The binder covers a patch of helices and loops on Cas5/CasD, a type I-E CRISPR-associated protein from Actinomycetes. This surface is rich in acidic side chains, with serines and a few nonpolar residues among them.

Target sequence: MSVLLLRLAGPLQSWGDSSRFTARRTRNEPTKSGVLGLLAAAQGRRRTDPLEDLAALSFGVRIDQRGRIERDFHTAIRRIEGKRPEPMPLSTRYYLTDALFLVGLSGDGSLLEALHESLLEPAFPLYLGRRSCVPLEPLSLGVDHDIADVESALRAKEWQAAEWYRRQQSREVHLELVLDAHEEAVRETFVETQRDVPRSFDPEHREYGWRSVVRPDPLVVDNPLGRSGADFMAVHGGG

Starting nanobody: QVQLQESGGGLVQPGGSLRLSCAASGTISGLFSIGWYRQAPGKERELVASIFGYRHIKYAESVEGRFTISRDNVKNTLYLQMNSLKPEDTAMYYCRDYVSNSWGQGTQVTVSS

The two are predicted to dock like this:
Amino acid sequence: MSVLLLRLAGPLQSWGDSSRFTARRTRNEPTKSGVLGLLAAAQGRRRTDPLEDLAALSFGVRIDQRGRIERDFHTAIRRIEGKRPEPMPLSTRYYLTDALFLVGLSGDGSLLEALHESLLEPAFPLYLGRRSCVPLEPLSLGVDHDIADVESALRAKEWQAAEWYRRQQSREVHLELVLDAHEEAVRETFVETQRDVPRSFDPEHREYGWRSVVRPDPLVVDNPLGRSGADFMAVHGGG
Amino acid sequence: QVQLQESGGGLVQPGGSLRLSCAASGTISGLFSIGWYRQAPGKERELVASIFGYRHIKYAESVEGRFTISRDNVKNTLYLQMNSLKPEDTAMYYCRDYVSNSWGQGTQVTVSS
């Protein structure tokens, strides 16, 4: 088994336009279907091409830089002869601003190397969700052939956040992990479910399956650039 | 369900050539991600060559420059052209469909000095 790591960084990202279906679990991280769609686009897969090899990859996300969810109202101006213009909402779009995610995909090493190479020379333009969400670059961090699983790869990779973000964080940061559940369901531990395993991207027959997701203990990282003044001032400031 | 059948193996002298075929049948979406593996006696099965999607081909270092993988999606057939064969290439050769994770039963290649 091998692991492909991706770095998803950009001023805007959009992972799922289904907030009305999953409003209580508004996505702060990439969906499996979104990432697999990005890989399929890099390979030049047509919408009717098979997806089973991609869907079989184990998937995990580490949140290195938490973005803010912003709503973008696209308003058309309704013009009626003799009346003042009126705004009229056409759609609501959700974006993550300034997010950075590390994504791990595990499976066959030869397949992952082909995906890595496709990401270096993509057949179609790549987007972090919607077409307005252009990646900074590069997406692929390469394939590790000597690592056990996605969780291990995500825990081993250094924190990817920008210096400006790190300066705003505490001296000790906890990087959230969101992983495909493997043996978690067997142990009867509560697991979350998400409907983002792509079975078909055909516009006339879109189909998604379910996966179980776990949120294990976060990766604890020392942050030498972090703010310690609040906790330090509280302890030493006395009161 | 995908069924894979290899053919074209045989006995060949060092420096010779063989062309292996893998015919795919059953319910398939074409030969999209597919490859050749081999297993020599007493060794583990190893990748020889693979095609991933439309344009990515990979070869093991030991066969690069000597072997050529190709496919015909009209005939649903994968090929392996093996040139400049060496005794070390002696093995049972298997095709694998990555989409269905299916394997063939293999075809024997023997390179005898």

Residues are numbered sequentially along each chain, without an antibody numbering scheme. Each variant is compared with its parent, the best design so far. The structures and binding effects, however plausible, are only predictions.

## Valine to isoleucine at 99

Q: Is p.Val99Ile, in CDR3, good or bad for predicted binding?

A: Good, and the change is kept. Valine rests against the target's Pro50 and Glu52. Isoleucine preserves both contacts and also reaches Asp53, so its extra carbon probably fills a little unused space.

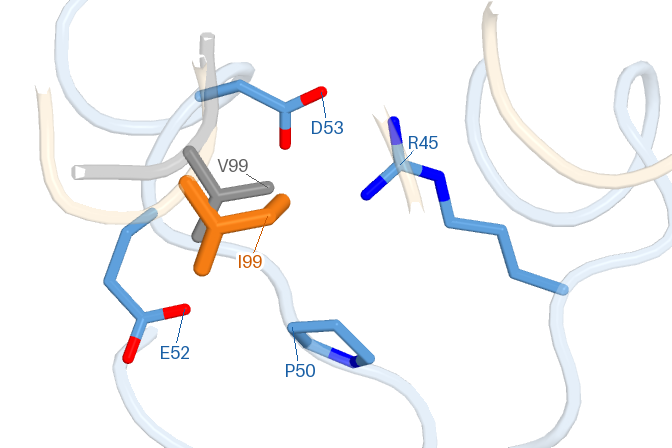
The p.Val99Ile change, with the old side chain gray, the new one orange, and target residues Arg45, Pro50, Glu52 and Asp53 blue. Here and below, any dashes link polar atoms that lie close in one sampled model; the discussion ignores those that don't recur across predictions.

## Tyrosine to tryptophan at 54

Q: Which way, if any, does p.Tyr54Trp in CDR2 move modelled binding?

A: Sharply downward, so tyrosine stays. It lies against the target's Gly44 and Asp49 and hydrogen-bonds to Arg46 and Asp49. Tryptophan holds only Asp49, and the binder's Arg55 loses its hydrogen bond to the backbone of target Ala42. The larger ring may fit this loop poorly.

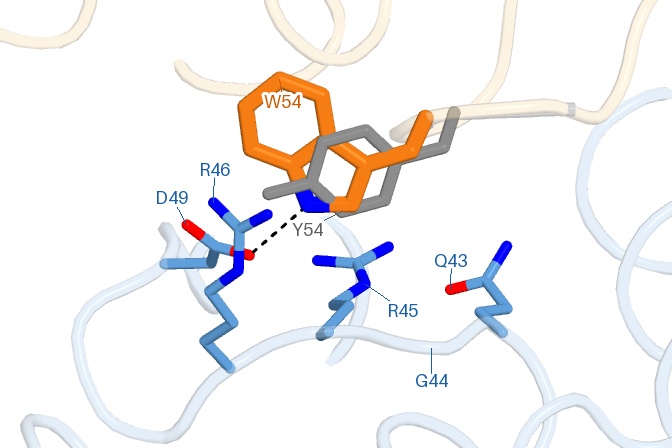
The p.Tyr54Trp change beside target Gly44, Arg46 and Asp49.

## Phenylalanine to tyrosine at 52

Q: The claim is that p.Phe52Tyr, in CDR2, improves on the parent. Agree or disagree?

A: Disagree; predicted binding is far worse, and the change is dropped. Phenylalanine sits against Ser110, Leu111 and Ala114 on a target helix. An added hydroxyl might crowd that spot, but the variant has no reliable modelled position to confirm this.

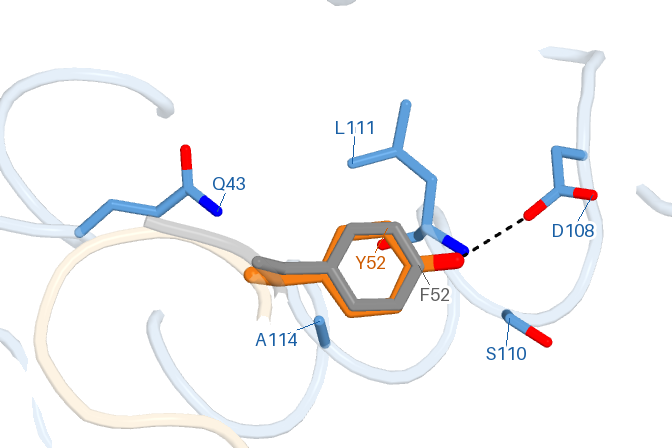
The p.Phe52Tyr change beside target Ser110, Leu111 and Ala114.

## Tyrosine to glutamate at 54

Q: What does p.Tyr54Glu do to binding?

A: It greatly impairs predicted binding, and the parent stands. Glutamate gives up tyrosine's loop contacts and only grazes target Gln43, while the binder's His56 loses contact with target Ala114. Losing the ring and placing a negative charge near target Asp49 could both contribute.

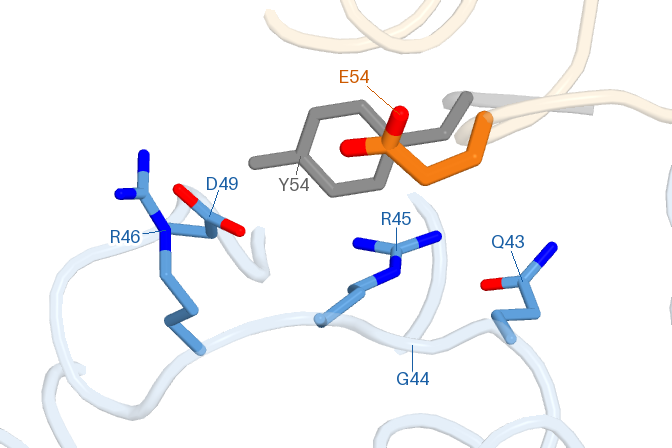
The p.Tyr54Glu change with target Gln43, Gly44, Arg46 and Asp49.

## Phenylalanine to glutamate at 52

Q: Does computed binding drop with p.Phe52Glu?

A: Yes, steeply, so the parent is unchanged. The variant cannot be placed with confidence, which leaves the cause uncertain. A charged group is plausibly a poor substitute for a ring lying against the target's nonpolar Leu111 and Ala114.

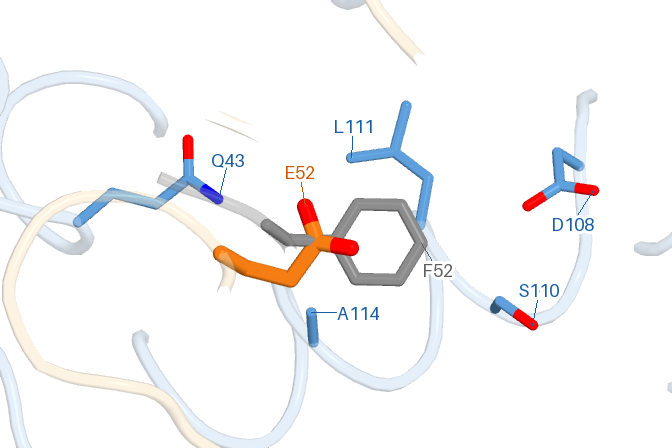
The p.Phe52Glu change with target Asp108, Ser110, Leu111 and Ala114.

## Arginine to threonine at 96

Q: Good or bad for binding: p.Arg96Thr, in CDR3?

A: Very bad, by prediction, and arginine stays. It forms a salt bridge with target Asp108, whereas the short, neutral threonine finds no lasting partner. The hydrogen bond from binder Ser33 to target Asp53 also disappears, suggesting that the bridge steadies the wider interface.

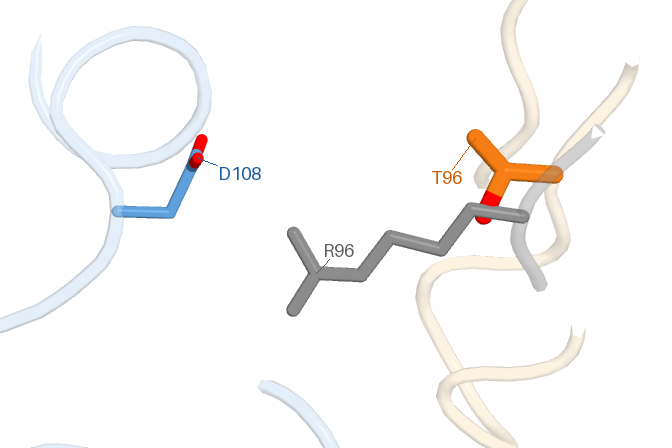
The p.Arg96Thr change beside target Asp108.

## Glycine to arginine at 30

Q: In what direction, if any, does p.Gly30Arg in CDR1 shift predicted binding?

A: Upward, and this variant becomes the parent. Glycine has no persistent contact with the target, while arginine forms a salt bridge with its Asp49. A long, positive side chain seems well suited to reaching this loop acid.

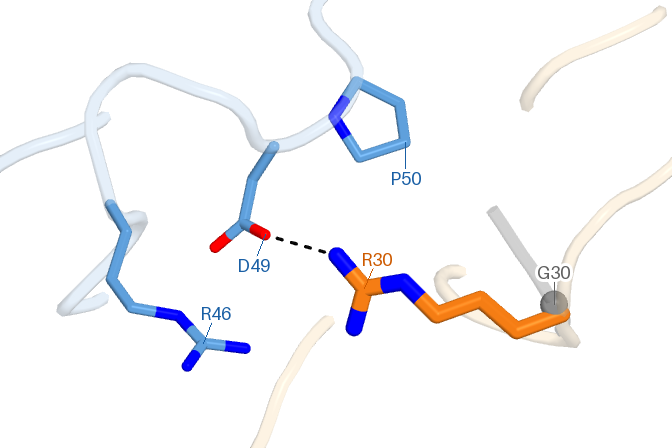
The p.Gly30Arg change with target Arg46, Asp49 and Pro50.

## Isoleucine to phenylalanine at 99

Q: Would you agree that p.Ile99Phe makes a better binder than the parent?

A: No, it is predicted to bind far worse, so isoleucine remains. Its place against target Pro50, Glu52 and Asp53 may be too tight for a rigid ring, though no dependable structure of the variant emerges to show this.

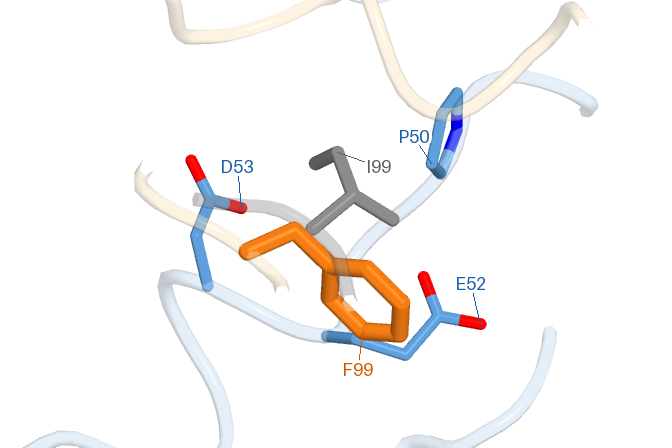
The p.Ile99Phe change beside target Pro50, Glu52 and Asp53.

## Phenylalanine to histidine at 52

Q: How does p.Phe52His affect binding?

A: It enhances predicted binding and is carried forward. Histidine keeps phenylalanine's contacts with target Ser110, Leu111 and Ala114, and adds hydrogen bonds to Ser110 and the Leu111 backbone. Its compact ring apparently supplies polarity without tyrosine's length or glutamate's negative charge.

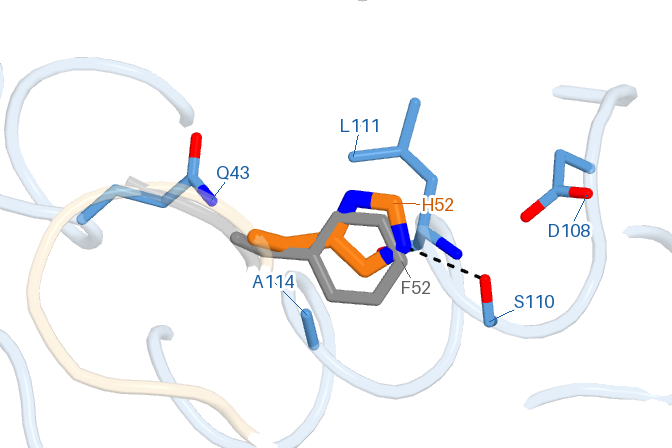
The p.Phe52His change with target Ser110, Leu111 and Ala114.

## Arginine to glycine at 30

Q: Does modelled binding fall with the reversal p.Arg30Gly?

A: No, it holds about steady, and the parent keeps arginine. The salt bridge to target Asp49 goes, with no stable contact from glycine, but binder Tyr54 gains a hydrogen bond to target Arg46. That may offset the loss.

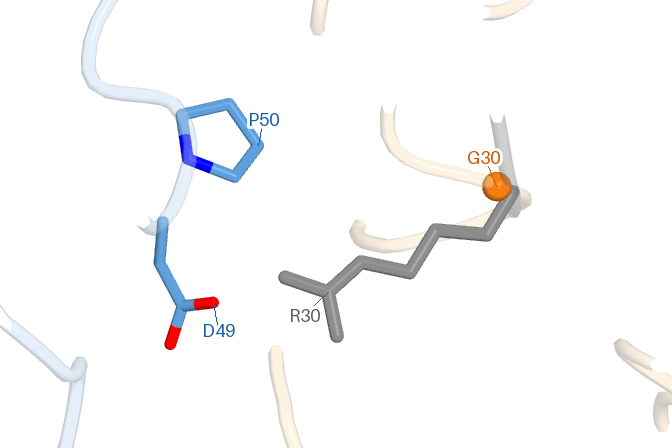
The p.Arg30Gly change beside target Asp49 and Pro50.

## Phenylalanine to tryptophan at 32

Q: Is p.Phe32Trp, in CDR1, good or bad for predicted binding?

A: Very bad, so phenylalanine stays. Both rings lie against target Arg45, Asp49 and Pro50, but with tryptophan, binder Tyr54 no longer rests against Asp49. The extra bulk may disturb a neighbor on the same target loop.

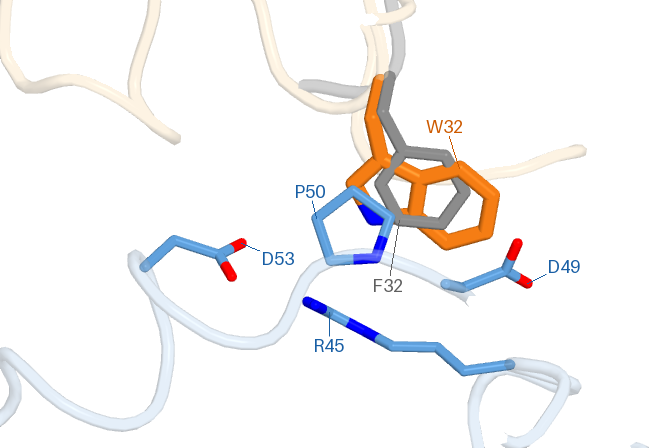
The p.Phe32Trp change with target Arg45, Asp49 and Pro50.

## Serine to asparagine at 33

Q: Where, if anywhere, does p.Ser33Asn in CDR1 take computed binding?

A: Far downward, and serine is retained. Its small hydroxyl hydrogen-bonds to target Asp53. Asparagine can also donate hydrogen bonds but may need too much room; the variant's placement is too uncertain to tell.

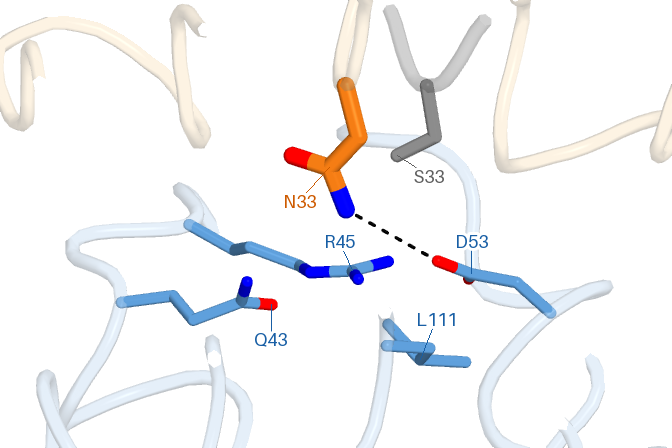
The p.Ser33Asn change with target Gln43, Arg45, Asp53 and Leu111.

## Phenylalanine to methionine at 32

Q: Agree or disagree: p.Phe32Met binds better than the parent?

A: Disagree; it is expected to bind far worse and is set aside. Methionine touches the same target residues, Arg45, Asp49 and Pro50, and binder Arg55 even gains contact with target Ala123. The contacts do not explain this loss.

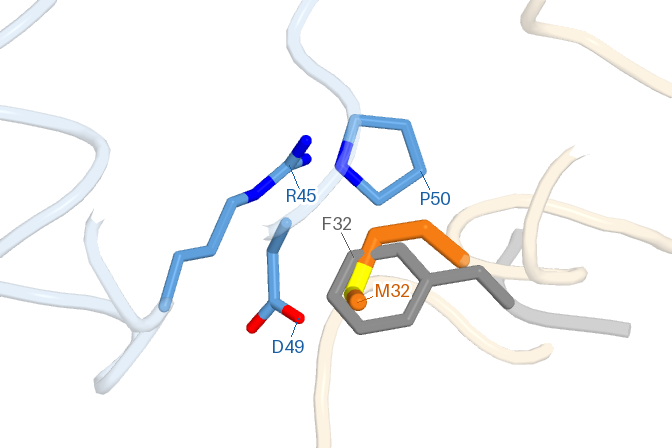
The p.Phe32Met change beside target Arg45, Asp49 and Pro50.

## Histidine to leucine at 52

Q: What effect does p.His52Leu have on binding?

A: It severely weakens predicted binding, so histidine stays. Leucine still touches target Ser110 and Ala114, but loses Leu111 and histidine's hydrogen bonds. Binder Ser33 also loses its bond to target Asp53. Nonpolar bulk alone seems insufficient here.

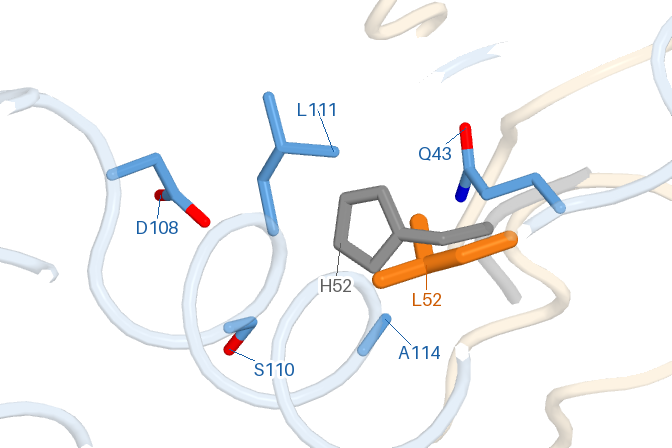
The p.His52Leu change with target Ser110, Leu111 and Ala114.

## What this target wants

The best design combines p.Gly30Arg, p.Phe52His and p.Val99Ile. It is predicted to bind far better than the starting nanobody, with a confidently modelled interface.

Final sequence: QVQLQESGGGLVQPGGSLRLSCAASGTISRLFSIGWYRQAPGKERELVASIHGYRHIKYAESVEGRFTISRDNVKNTLYLQMNSLKPEDTAMYYCRDYISNSWGQGTQVTVSS

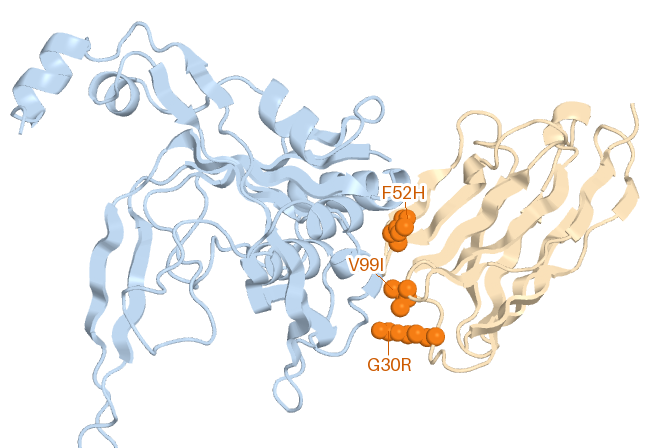
The final complex, with the target pale blue, the binder pale orange, and the changed side chains Arg30, His52 and Ile99 as orange spheres.

The predictions favor a binder that gives the target's acids suitable partners: a long, positive Arg96 for Asp108 and a small hydrogen-bond donor, Ser33, for Asp53. Binder Arg30 pairs with target Asp49 and helps when introduced, though it appears dispensable once His52 is present.

They also favor closely matched shapes. On the binder, that means the compact polar ring of His52 against the target helix, Phe32 and Tyr54 against the loop around target Asp49, and a branched, medium-sized Ile99 beside target Pro50.

The changes to avoid, by these predictions, are further bulk at binder positions 32, 33, 52, 54 and 99, loss of the rings at 32, 52 and 54, glutamate at 52 or 54, and removal of the salt bridge at 96.